# Edits to a nanobody against a Veillonella L7Ae-family protein

The target was a Veillonella protein of the ribosomal L7Ae/L30e/S12e/Gadd45 family: MNEDKILNLLGLAQRAGKVISGDFIVEKAIKRKEPKLVLLAGDCAANNEKKYTQLAETHQIPFHSIANKEALGTAIGKEVRVVVAVLDDGFAKAILKEIDR

The starting binder was a nanobody (VHH): QVQLQESGGGLVQAGGSLRLSCAASGTISSILLMGWYRQAPGKERELVAGIDWSGIAYYADSVKSRFTISRDNAKNTVYLQMNSLKPEDTAVYYCAARTVIDFNKKYWGQGTQVTVSS

The two are predicted to dock like this:
Amino acid sequence: MNEDKILNLLGLAQRAGKVISGDFIVEKAIKRKEPKLVLLAGDCAANNEKKYTQLAETHQIPFHSIANKEALGTAIGKEVRVVVAVLDDGFAKAILKEIDR
Amino acid sequence: QVQLQESGGGLVQAGGSLRLSCAASGTISSILLMGWYRQAPGKERELVAGIDWSGIAYYADSVKSRFTISRDNAKNTVYLQMNSLKPEDTAVYYCAARTVIDFNKKYWGQGTQVTVSS
Repeated sequence: MNEDKILNLLGLAQRAGKVISGDFIVEKAIKRKEPKLVLLAGDCAANNEKKYTQLAETHQIPFHSIANKEALGTAIGKEVRVVVAVLDDGFAKAILKEIDR
Repeated sequence: QVQLQESGGGLVQAGGSLRLSCAASGTISSILLMGWYRQAPGKERELVAGIDWSGIAYYADSVKSRFTISRDNAKNTVYLQMNSLKPEDTAVYYCAARTVIDFNKKYWGQGTQVTVSS
């Protein structure tokens, strides 16, 4: 796994308008099955981890724990972010390939 | 919690085809991704192909256009159709799965040998 490359791809996806972020926004999108990939900060609270684990299982959306809240926010040009979602198949495939490498 | 069983390996001549299967059992509702990896002697295990629950597939560059990954959700099985096989495709092929419950960990099958003779 190359975290720097994944974070760079996430930044490109954000600039292309293919990323949403934030606890409330991402939860709503998962319930509508909109995300193609969900990334959770590695330093998130246990409540966040349990919540998104259950949401991802229920809605069958791939998700991974990566980096930390500060790094996720910085990658997409925003403040600290617990969770981010990728809405595009192409970016999701590229990121999943780097996670699985 | 997840058990993976590969099948379909064997000996084949260069230019031939094989179809690998991987049947998943156990807590299969938690599986988000399945994939195939391979390891040749003296080399590191490498990703061959992966597929998510919705059918989105991704491939290593070395096998793109020659290999196709697919899944049958009713049978909880993924397949790797390998066409135009080359001697360099010779390896042990492993099925792997990622689950929502243990999202940083892969579950592995025991592997199946694929040997491509010239």

The site on the target had two sides. One comprised a helix carrying E49, T53, A56 and E57, a loop from Q60 to P62, and strand residues F63 to S65 and K36. The other was the C-terminal helix, carrying D89, K93, L96, K97, I99 and D100, followed by R101.

All structures and binding changes here came from a prediction model, and none was measured. Each mutant was built on the working design, the best so far, and compared with it. Edited positions always belong to the binder, and numbering runs sequentially along each chain rather than by an antibody scheme.

## The CDR3 edge and the target's C-terminal helix

The first mutant, D to L at position 102 in CDR3, ranked worse in the prediction. D102 had no steady contact with the target, and the model could not place the leucine mutant with confidence. No lost interaction explained this, although exchanging an exposed charge for a hydrophobic group could have altered the loop's preferred shape.

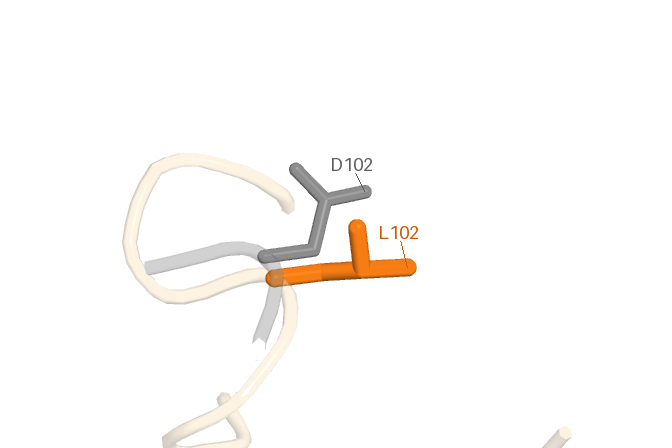
D to L at position 102, with the old side chain in gray and the new one in orange; target residues, blue in the close-ups, are too distant to appear here. Throughout, dashed lines are the polar contacts of just the one model drawn; only those that persist from model to model count as bonds in the text.

Y to M at position 58 in CDR2, together with I to F at position 101 in CDR3, was predicted to be strongly deleterious. Y58 had rested against target L96, K97 and D100 and hydrogen-bonded to D100, while I101 only grazed target T53. The mutant had no reliable binding arrangement. Methionine lacks tyrosine's ring and hydroxyl, a plausible cause, but the bulkier residue at 101 could also have contributed.

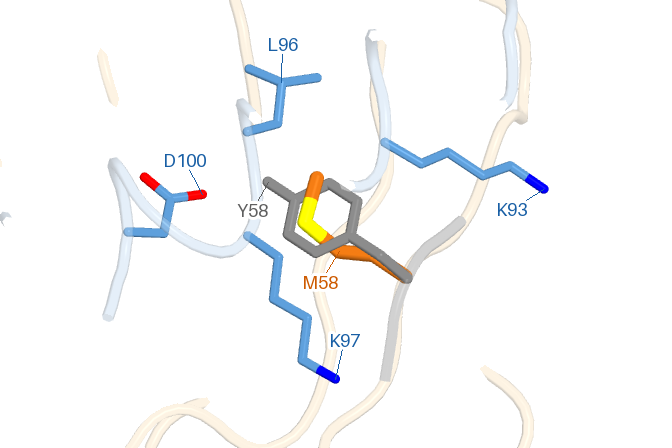
Y to M at position 58, laid onto the earlier design's pose, beside target K93, L96, K97 and D100.

Y to P at position 58 with R to M at position 98 in CDR3 came out far behind in the prediction. R98 had lain against target H64 and formed a salt bridge with target D100, so the edits removed both that bridge and the tyrosine's hydrogen bond to the same carboxylate. The model found no convincing complex. Leaving D100 without these partners was a likely cost, and proline may also have distorted the binder's strand.

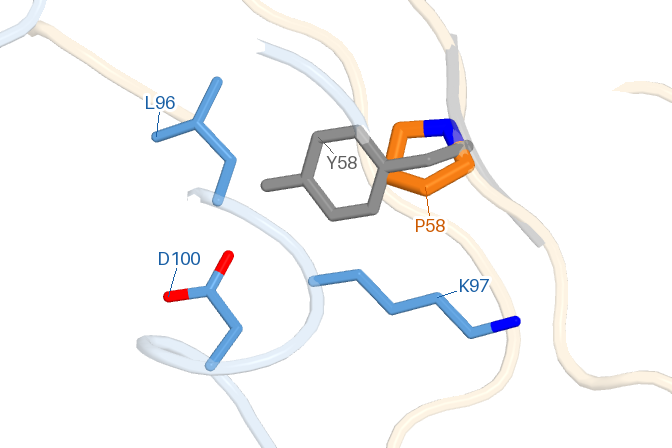
Y to P at position 58, laid onto the earlier design's pose, near target L96, K97 and D100.

## The target's Q60 loop and the flanking helices

W to V at position 53 in CDR2 made the nanobody more likely to bind, by the model. The tryptophan had leaned on target Q60 and hydrogen-bonded to its backbone. Valine gave up the bond but kept the side-chain contact, which suggested that a compact residue fitted this loop better than a large ring. The edit entered the working design.

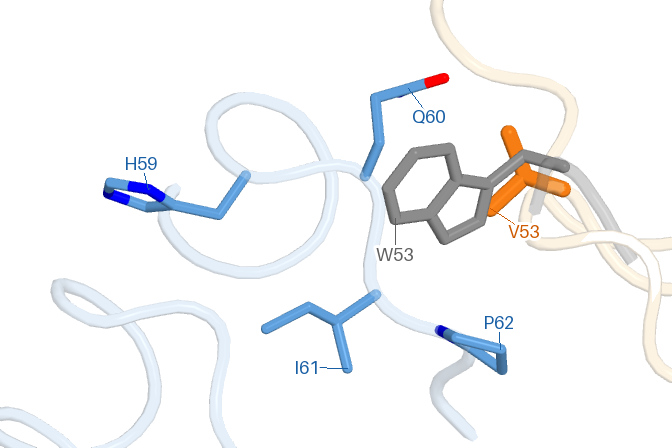
W to V at position 53, facing target H59, Q60, I61 and P62.

A mutant combining L to Y at position 32 in CDR1 with Y to F at position 58 was expected to be a weaker binder. L32 had touched target Q60 and P62, whereas Y32 met P62 and F63 and hydrogen-bonded to H64 and the F63 backbone. F58 stayed against target K93, L96 and K97 but lost D100 altogether. This mutant alone could not apportion the cost between its edits.

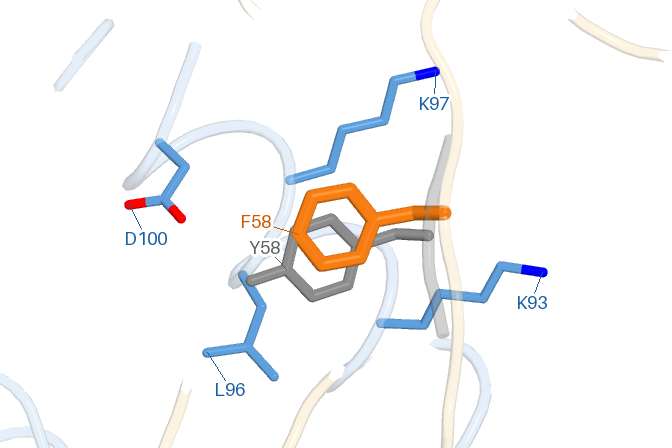
Y to F at position 58, alongside target K93, L96, K97 and D100.

L to Y at position 32 on its own ranked worse in the prediction. The tyrosine again left target Q60 and made its hydrogen bonds to H64 and the F63 backbone, while binder F103 lost touch with H64. The added bonds therefore brought no net benefit. The longer side chain may have disturbed the fit of its neighbours against the strand.

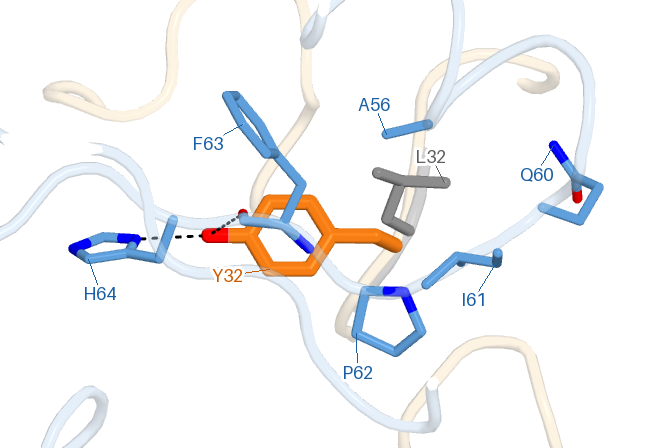
L to Y at position 32, among target A56, Q60, I61, P62, F63 and H64.

Y to F at position 58 on its own was predicted to be deleterious. The ring still covered target L96 and K97, but its contacts with K93 and D100 disappeared, and binder L33 came away from L96. Since phenylalanine differs only by the missing hydroxyl, the hydrogen bond to D100 appeared to matter, perhaps by holding the ring in place along the helix.

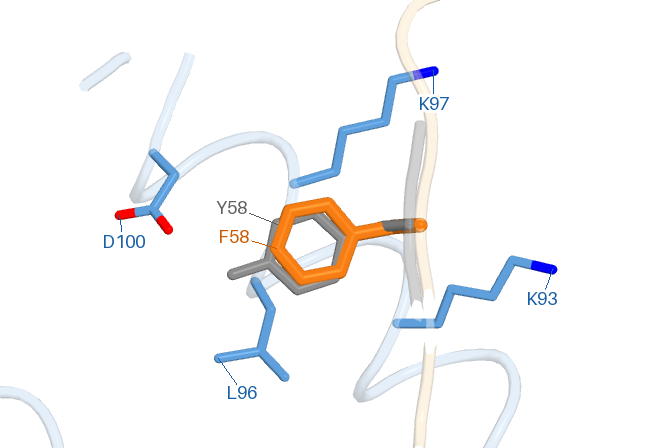
Y to F at position 58 as a single edit, with target K93, L96, K97 and D100.

S to V at position 30 in CDR1 was predicted to be neutral. Valine turned a glancing contact with target E57 into a fuller one. Elsewhere, binder K106 gained a hydrogen bond to the target's D100 backbone, and the backbone of binder S29 lost one to target Q60. These changes may have cancelled, and the edit was not kept.

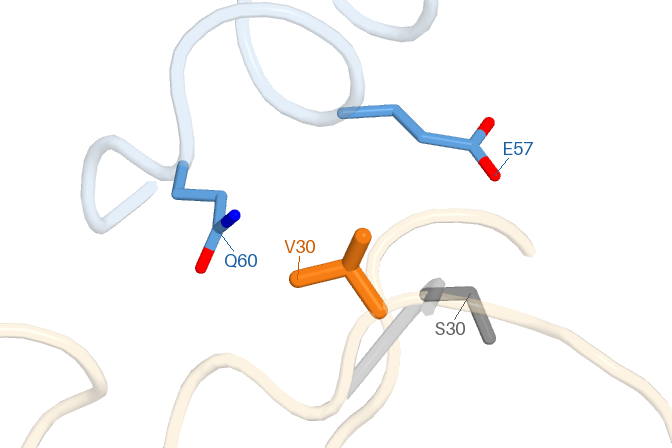
S to V at position 30, next to target E57 and Q60.

S to N at position 54 in CDR2 came out ahead in the prediction. Serine had made no steady contact, but the longer asparagine reached the backbone of target Q60 with a hydrogen bond. Binder S30 also gained hydrogen bonds to target E57 and Q60, although the S29 backbone bond to Q60 and the F103 contact with target H64 were lost. An amide able to reach exposed backbone seemed to suit this edge. N54 joined V53 in the working design.

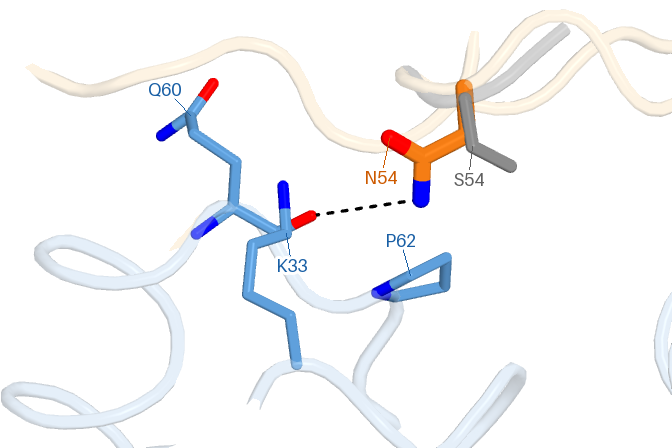
S to N at position 54, near target K33, Q60 and P62.

## Target L96 to D100, and the CDR3 edge

Y to S at position 58 with Y to G at position 59, both in CDR2, left the nanobody far less likely to bind, by the model. Y58 had spanned target K93, L96, K97 and D100, and the Y59 backbone had hydrogen-bonded to K97. No dependable pose emerged for the mutant. Serine has a hydroxyl but lacks tyrosine's reach and surface, and glycine may have loosened the backbone next to it. Their separate effects were unresolved.

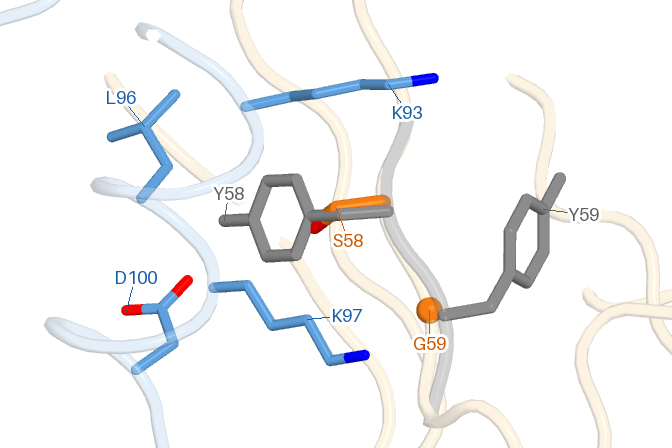
Y to S at position 58 and Y to G at position 59, laid onto the earlier design's pose, by target K93, L96, K97 and D100.

L to F at position 33 in CDR1 with Y to E at position 59 ranked about the same in the prediction. Residue 33 traded target L96 for D100, while binder L47 and Y58 lost their close packing with D100, though Y58 kept its hydrogen bond. E59 preserved the bond to target K97, as was reasonable for an interaction made through the backbone. New hydrogen bonds to target K93, F63 and H64 brought no overall gain, and neither edit was retained.

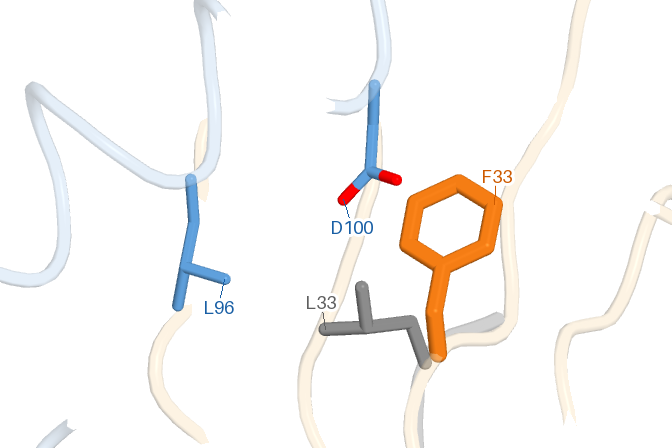
L to F at position 33, beside target L96 and D100.

D to L at position 102, now on the design carrying V53 and N54, was expected to give a weaker binder. Neither side chain held a steady target contact, yet binder S30 lost its hydrogen bonds to target E57 and Q60. As with the first mutant, any cost seemed indirect, and the local contacts did not explain it.

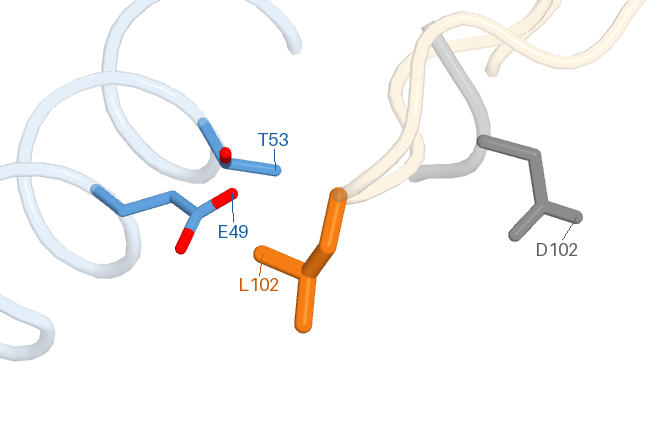
D to L at position 102, with the old binder laid onto the new pose, near target E49 and T53.

## The CDR loops around target E57 and P62

S to N at position 29 in CDR1 with D to A at position 52 in CDR2 came out far ahead in the prediction. S29 had hydrogen-bonded to target E57, whereas N29 bonded to Q60 through its backbone. A52 touched target P62, as the aspartate had, but without a charge. Binder L32 gained target A56, V53 gained I61, and N54 moved its hydrogen bond from the Q60 backbone to the K36 backbone, while the S30 side chain lost its bonds to E57 and Q60.

Burying a carboxylate against a nonpolar proline is costly, so its removal may have let the loops settle closer, though this mutant did not separate the edits. Both entered the working design.

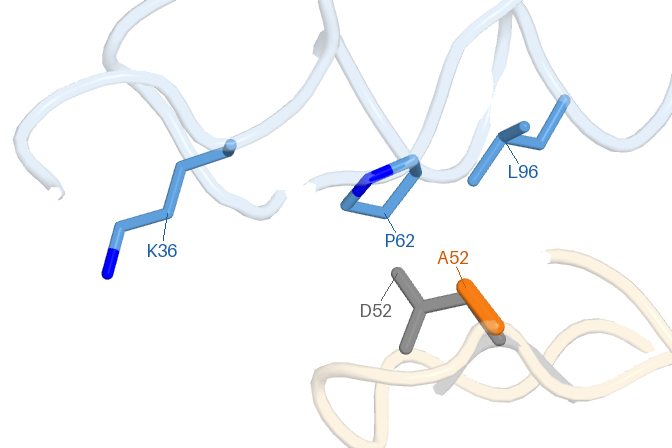
D to A at position 52, with target K36, P62 and L96.

N to G at position 29 made no appreciable difference to predicted binding. Glycine lost the backbone bond to target Q60 and merely brushed E57. Binder S30 recovered its bonds to both, while L32 lost target A56 and V100 lost target F63. The asparagine side chain thus seemed dispensable, pointing to A52 as the likelier source of the preceding gain. The working design kept N29.

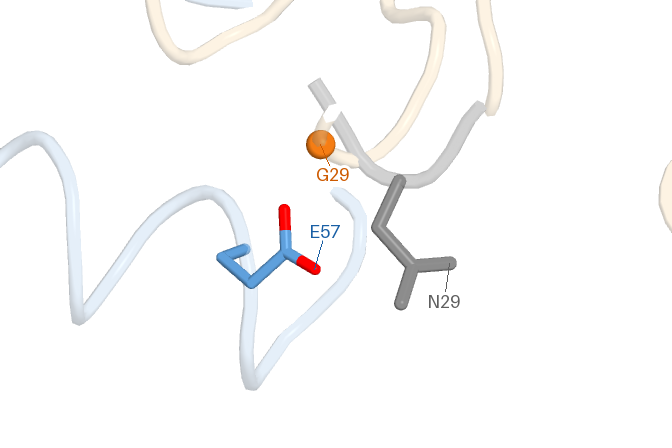
N to G at position 29, with the old binder laid onto the new pose, near target E57.

## Target F63 and the C-terminal helix

V to H at position 100 in CDR3 ranked worse in the prediction. The valine had nestled among target T53, E57 and F63. Histidine kept T53 and hydrogen-bonded to E57 but lost F63, and CDR1 lost its backbone bonds to target Q60 and E57 and its contact with A56. The larger polar ring probably fitted this partly hydrophobic patch poorly and displaced the adjacent loop.

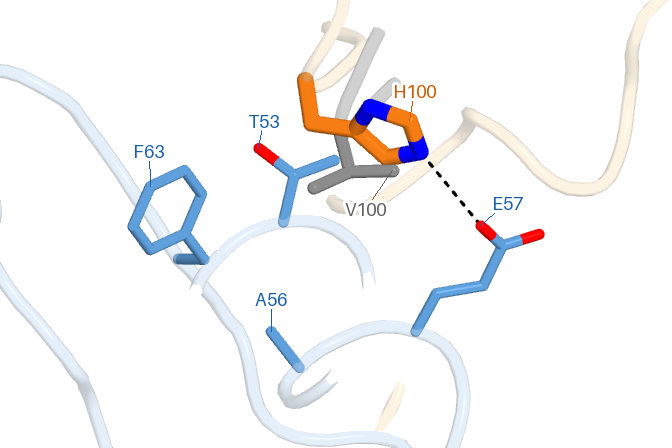
V to H at position 100, facing target T53, A56, E57 and F63.

V to T at position 53 with Y to I at position 58 was predicted to be deleterious. Threonine retained target Q60 but lost the nonpolar I61 and P62. Isoleucine lay against target K93, L96 and K97 but made no contact with D100, and binder L33 shifted from L96 to D100. The missing hydrogen bond echoed the phenylalanine mutant, although the more polar residue at 53 may have shared the cost.

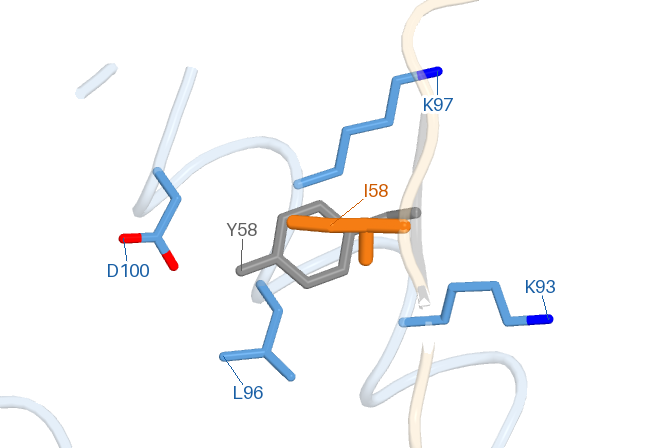
Y to I at position 58, alongside target K93, L96, K97 and D100.

## The final design and the target's preferences

The best design carried S to N at position 29, D to A at position 52, W to V at position 53 and S to N at position 54. It ranked far better than the start in the prediction, with a confidently modelled interface.

Its sequence was: QVQLQESGGGLVQAGGSLRLSCAASGTINSILLMGWYRQAPGKERELVAGIAVNGIAYYADSVKSRFTISRDNAKNTVYLQMNSLKPEDTAVYYCAARTVIDFNKKYWGQGTQVTVSS

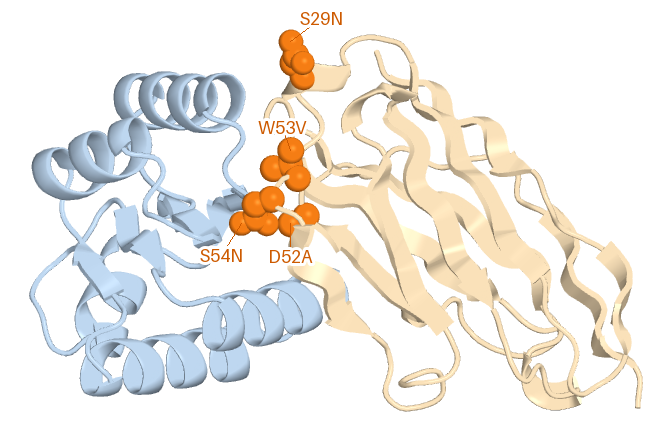
The whole final complex, with the target in pale blue, the binder in pale orange and the side chains that differ from the start as orange spheres.

At the target's C-terminal helix, the predictions favored tyrosine at binder position 58, with its ring against L96 and K97 and its hydroxyl bonded to D100. Every mutant that replaced it fell behind, though only phenylalanine was tried alone. Binder R98 formed a salt bridge with D100, and framework D61 formed one with K97, but neither bridge was tested in isolation.

Around target Q60 to P62, the predictions favored compact nonpolar side chains, namely L32, A52 and V53, with the amide of N54 reaching the target's backbone. A small hydrophobic residue at binder position 100 suited the patch at target T53 and F63. Positions 29 and 30 tolerated the single edits tried, and 33 and 59 tolerated a paired change.

The predictions argued against large rings at binder positions 32, 53 and 100, even when these offered hydrogen bonds, against leucine in place of D102, and probably against a charge facing target P62.